Binder Variants Against a MerR Family Regulator

The target is a MerR family transcriptional regulator from Actinomycetes.

Target sequence: MSTMRISQLATRSGVPATTLRFYESAGLLPAERTPAGYRLYGEDAVDRLAFISAAKHLGLPLEEIAELLGVWQARACQEVKADLRERVVARIEEAERRAVELAAFTASLHRAVEHLDELPDREDRCDPQCAFLGRTPAAPPAPLTHPDGAGRRSVPLA

Starting binder: GFMAELDKYFEKYLALLKPKVAARGFSPEKFMRYARREFEDFKAALRSGEIYVDGKEPEDVAKQFAKDFYEEFMEEMEAERAAANQ

Predicted structure:
Amino acid sequence: MSTMRISQLATRSGVPATTLRFYESAGLLPAERTPAGYRLYGEDAVDRLAFISAAKHLGLPLEEIAELLGVWQARACQEVKADLRERVVARIEEAERRAVELAAFTASLHRAVEHLDELPDREDRCDPQCAFLGRTPAAPPAPLTHPDGAGRRSVPLA
Amino acid sequence: GFMAELDKYFEKYLALLKPKVAARGFSPEKFMRYARREFEDFKAALRSGEIYVDGKEPEDVAKQFAKDFYEEFMEEMEAERAAANQ
């Protein structure tokens, strides 16, 4: 089985080396070390990165990905599958909720256009009475994937 | 802000490491070019939230980045030189 240095793993996986260093420090990507501190990765690192990438694409926060990876080899496969399924279902529920919020936001934009169309076409300069937007519209929904879910890691980069 | 200080300290530490690259017979120009490219990826990942630094000062972050990159660059260059000398 061949081993890879971090640059070779980055090329092989398509994940930048700086992200690989972060994943190692966060406990998601173990590396073997020589006495000189040289990082070495096996073929299993490529598969692990593929899983991390797929889970992130589905909107799982890194904390949840780390929890799944932490028990991966210790639990029966069906138990890991069930755990992952539950987490993905939670992502579906959040996505459905945000779709409702987005629809409400879109409706508020339609109302803003209707309000503008009701205002007179004035040739003089604008004044406070113009009230181009009227009432406060519904806020846009939060992004579907939150930047860091839990917000922090317990392991610093250095 | 944080990113501007990060840039400043990154260039400071890169410049301190550059002569060490030349002293080992490797191209300091290649070192600088590759370091800056990887640093742009690092900044993009920080801005997007893909990676994060918890409460660290910009100087410490930049210093650690430069050190990690230098060590990895030198390991790769030494391996390439060793293979070419077979």

All structures and binding effects here are computed predictions, not laboratory measurements.

What happens with D54Q, in a binder loop? It is predicted to be harmless, and the starting design remains the incumbent. D54 hydrogen-bonds to the backbone of target R153, whereas the longer, neutral glutamine finds no lasting partner. That bond therefore seems dispensable.

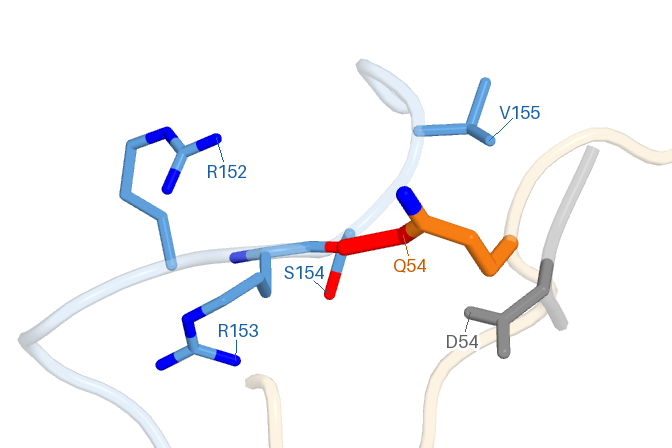
D54Q near target R152, R153, S154 and V155, with the old side chain gray, the new one orange and target residues blue. Here and below, any dashes link polar atoms that lie close in one sampled model; only those that persist from model to model count as bonds in the text.

How about V53L, next door in the loop? Predicted binding is about the same, so valine stays. V53 has no steady contact with the target, and the larger leucine only grazes target V155, apparently too lightly to matter.

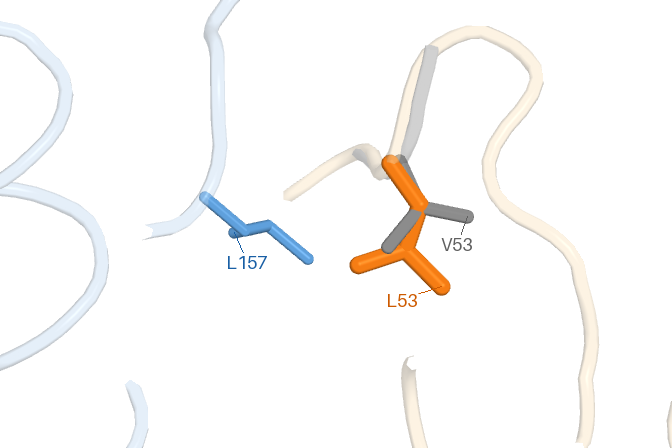
V53L shown with target L157.

What if F42M in helix 2 joins E72F/E75L in helix 3? This variant is expected to be a far weaker binder and is dropped. In the incumbent, F42 rests on target T18 and E75 on target Y38, while E72 lies against target I6 and forms salt bridges with target R21 and R39. The variant cannot be placed reliably on the target. Phenylalanine cannot keep those salt bridges, a plausible cause, though any of the mutations could contribute.

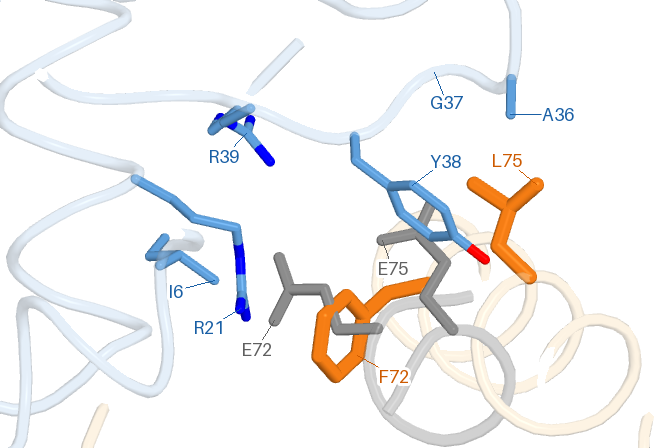
E72F/E75L among target I6, R21, Y38 and R39.

How does F42N/E75K fare? It is predicted to be very harmful and is set aside. Asparagine replaces the ring that met target T18, and lysine reverses the charge beside target Y38. Lost nonpolar packing or repulsion from nearby target arginines could be responsible, but the variant's binding position is too uncertain to tell.

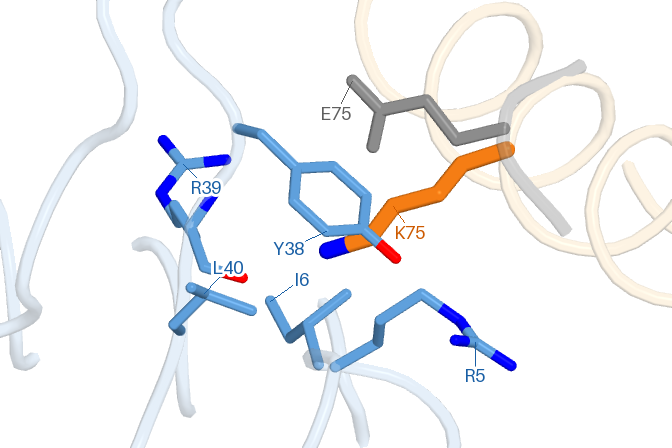
E75K laid onto the earlier design's pose, near target R5, Y38 and R39.

Back in the loop, does D54T matter? It is predicted to be harmless, leaving the incumbent in place. Threonine trades the hydrogen bond to target R153's backbone for a faint touch on that residue. As with glutamine, losing the bond appears to cost little.

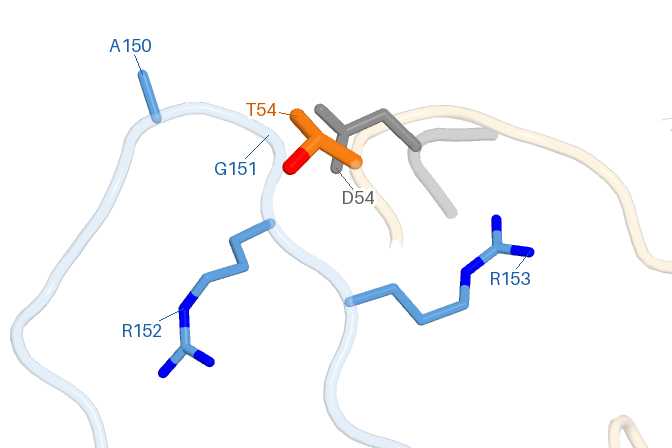
D54T beside target G151, R152 and R153.

What does E38W do in helix 2? The variant is predicted to bind more weakly, so glutamate stays. Binder E38 forms a salt bridge with target R21, and with tryptophan no dependable complex emerges. This lone mutation suggests that the site suits an acid better than a bulky, uncharged ring.

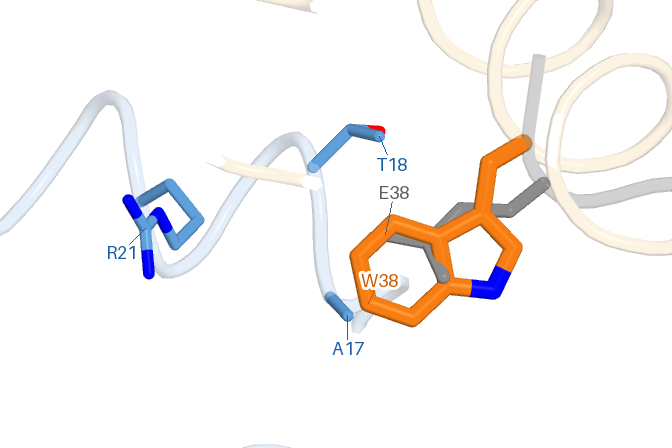
E38W beside target A17, T18 and R21.

And F42Q/A45N, farther along that helix? The pair is predicted to be very harmful and is not kept. F42 leaned on target T18 and A45 brushed target T19, but the new contacts cannot be assigned with confidence. Polar amides may suit this patch poorly, or asparagine may unsettle the helix. Each variant replacing F42 so far has fared badly, though none changes it alone.

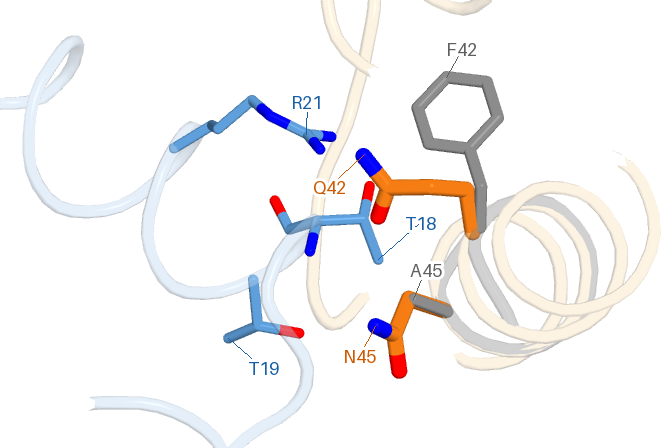
F42Q/A45N laid onto the earlier design's pose, near target T18, T19 and R21.

What comes of M74L/E75Q in helix 3? This variant is predicted to bind more tightly and becomes the incumbent. M74 had no steady target contact, while leucine just reaches target Y38. Q75 keeps the glutamate's contact with that tyrosine and also settles against target R5. A closer fit here may explain the gain, but neither mutation can be credited separately.

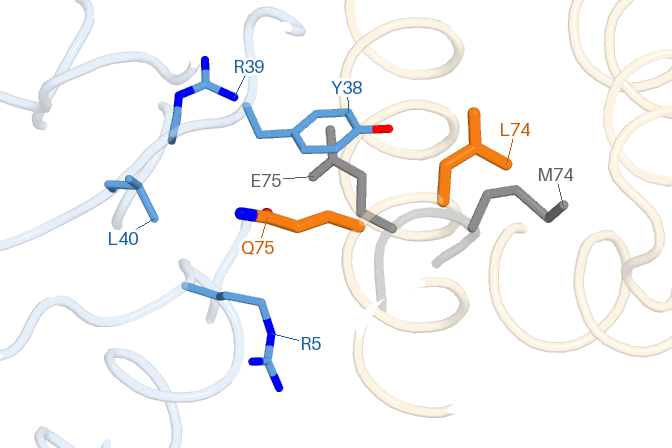
M74L/E75Q with target R5, Y38, R39 and L40.

On this background, what about F69L, also in helix 3? It is predicted to be helpful and is carried forward. F69 made no lasting target contact, and leucine merely skims target R21, but the surroundings shift. Binder K56 gains a backbone hydrogen bond to target R153, Q75 hydrogen-bonds to the backbone of target R39, and binder E78 meets target Y38. Meanwhile, binder F42 and D68 lose their packing against target T18 and R21, respectively. The smaller side chain probably lets the binder seat itself differently.

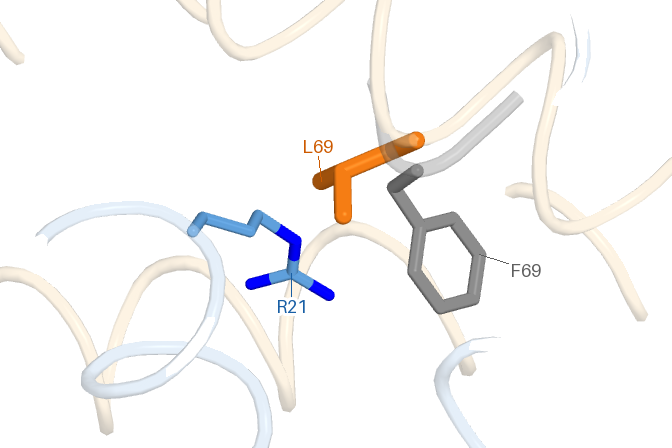
F69L beside target R21.

Where does F2H/R47V/I51A lead, spanning helix 1, helix 2 and the loop? It is expected to be a weaker binder, and the incumbent stands. F2 lay against target R153 and V155, while histidine only flicks target A158. Valine loses R47's contact with target L157, although alanine still meets target F22 as I51 did. Binder D41 gains a contact with target T18, but binder M3, D54 and K56 lose contacts along the target's C-terminal loop. A looser hold on that loop is the likely cost.

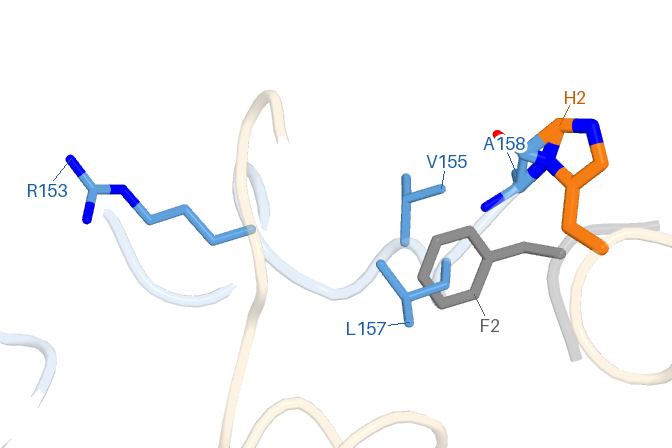
F2H with target R153, V155, L157 and A158.

What about E38S/E76M, in helices 2 and 3? The variant is predicted to bind more weakly and is discarded. Serine reduces the salt bridge with target R21 to a glancing contact. Methionine does likewise at target R5 and gives up E76's hydrogen bond to target S7. Binder L46, R47 and Y52 also lose interactions with the target's C-terminal loop. Removing acids that face arginines plausibly hurts, though their shares are unknown.

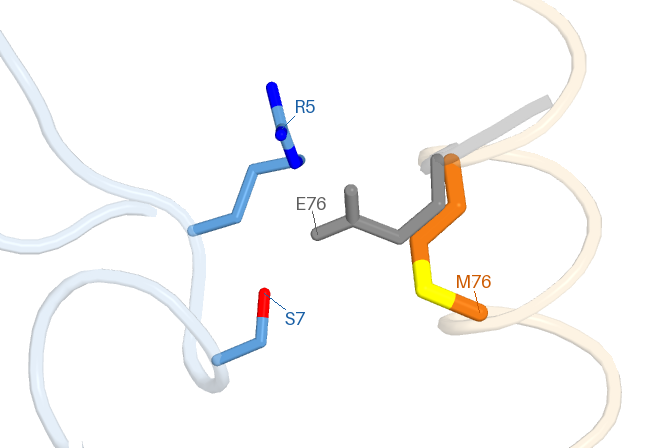
E76M beside target R5 and S7.

Does D7S/Y34F, in helices 1 and 2, change anything? The pair is predicted to be harmless but is not adopted. Neither residue at binder position 7 engages the target, and Y34's faint contact with target R21 disappears with its hydroxyl. Binder K56 also loses its backbone bond to target R153, apparently at little cost.

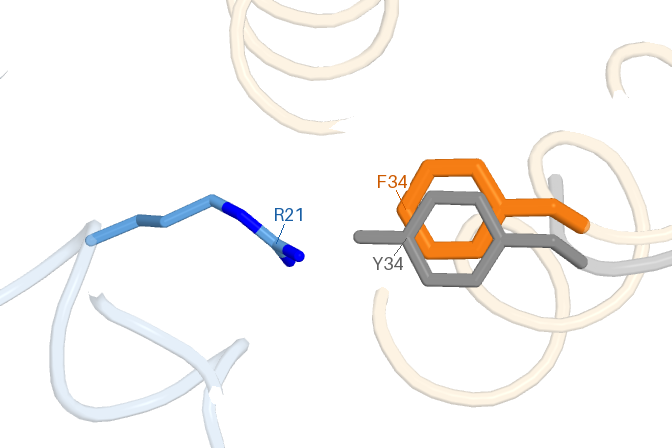
Y34F near target R21.

What of G1S, at the binder's N-terminus? Predicted binding is essentially unchanged, and so is the incumbent. Neither glycine nor serine holds a target contact. Elsewhere, binder I51 picks up target T18 while binder R47 lets go of target L157.

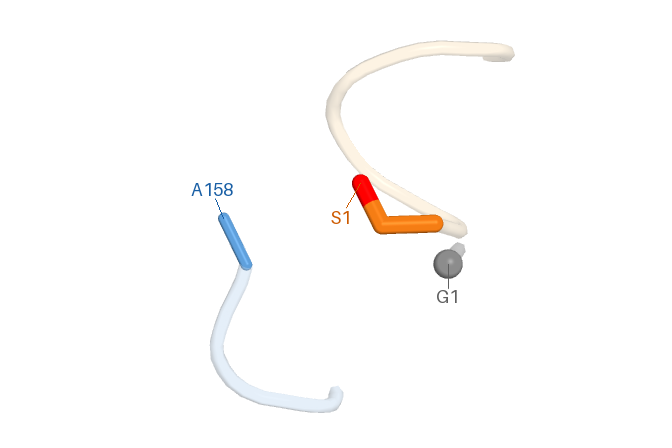
G1S shown with target A158.

How does L46N in helix 2 combine with F65Y/E72L in helix 3? The result is expected to be a much weaker binder and is rejected. L46 sat against target V155, F65 against target R21, and E72 paired with target R21 and R39. No trustworthy arrangement emerges for the variant. Losing the acid at binder position 72 is again a suspect, but so are the accompanying mutations.

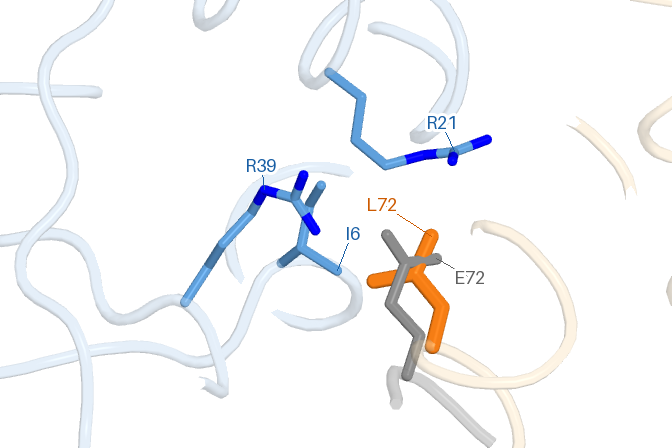
E72L among target I6, R21 and R39.

And what if G1S accompanies F65L/E71L in helix 3? This variant is predicted to bind more tightly and becomes the incumbent. L71 rests on target Y38 as E71 did, L65 touches target R21 more lightly than F65, and binder Y52 loses a hydrogen bond to target R152. These contacts do not explain the gain, though leucine may suit the tyrosine ring better than glutamate. G1S alone made no difference, which points toward one or both leucines.

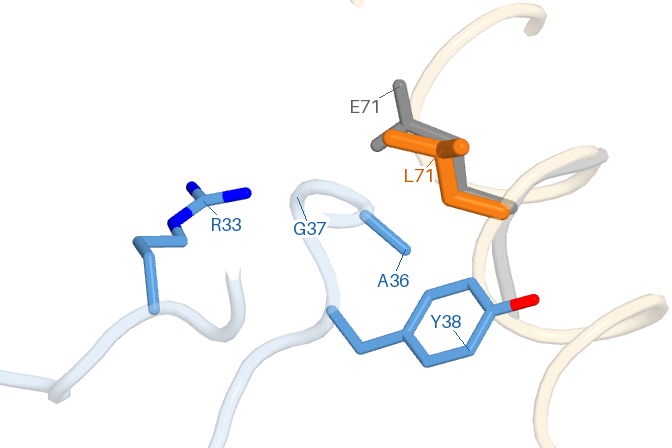
E71L with target R33, A36, G37 and Y38.

That variant is the best overall. It carries G1S/F65L/F69L/E71L/M74L/E75Q, has a confidently modelled interface, and is expected to be a far stronger binder than the start.

Final binder: SFMAELDKYFEKYLALLKPKVAARGFSPEKFMRYARREFEDFKAALRSGEIYVDGKEPEDVAKQLAKDLYLEFLQEMEAERAAANQ

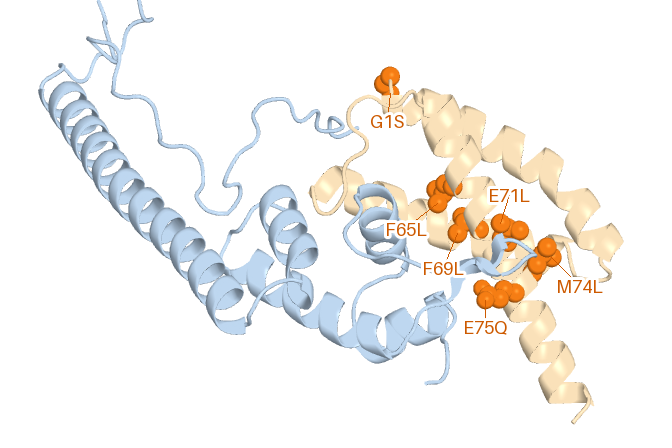
The whole final complex, with the target pale blue, the binder pale orange and side chains that differ from the start as orange spheres.

What, then, does this target want? The predictions favor acids facing its arginines: binder E38 at target R21, E72 at target R21 and R39, and E76 at target R5 and S7. Around target Y38, they favor uncharged partners, with binder L71, L74 and Q75, although each arrived with other mutations. Leucine is preferred to phenylalanine at binder position 69, a gain shown by a single mutation.

The favored design also sets nonpolar surfaces together, with binder I51 and Y52 on target F22, and binder F2, M3 and L46 on target V155. Binder positions 1, 53 and 54 tolerate the changes tried. The predictions argue against replacing the arginine-facing glutamates and, less certainly because these mutations came in groups, against replacing F42, placing lysine at binder position 75, or stripping nonpolar contacts from the target's C-terminal loop.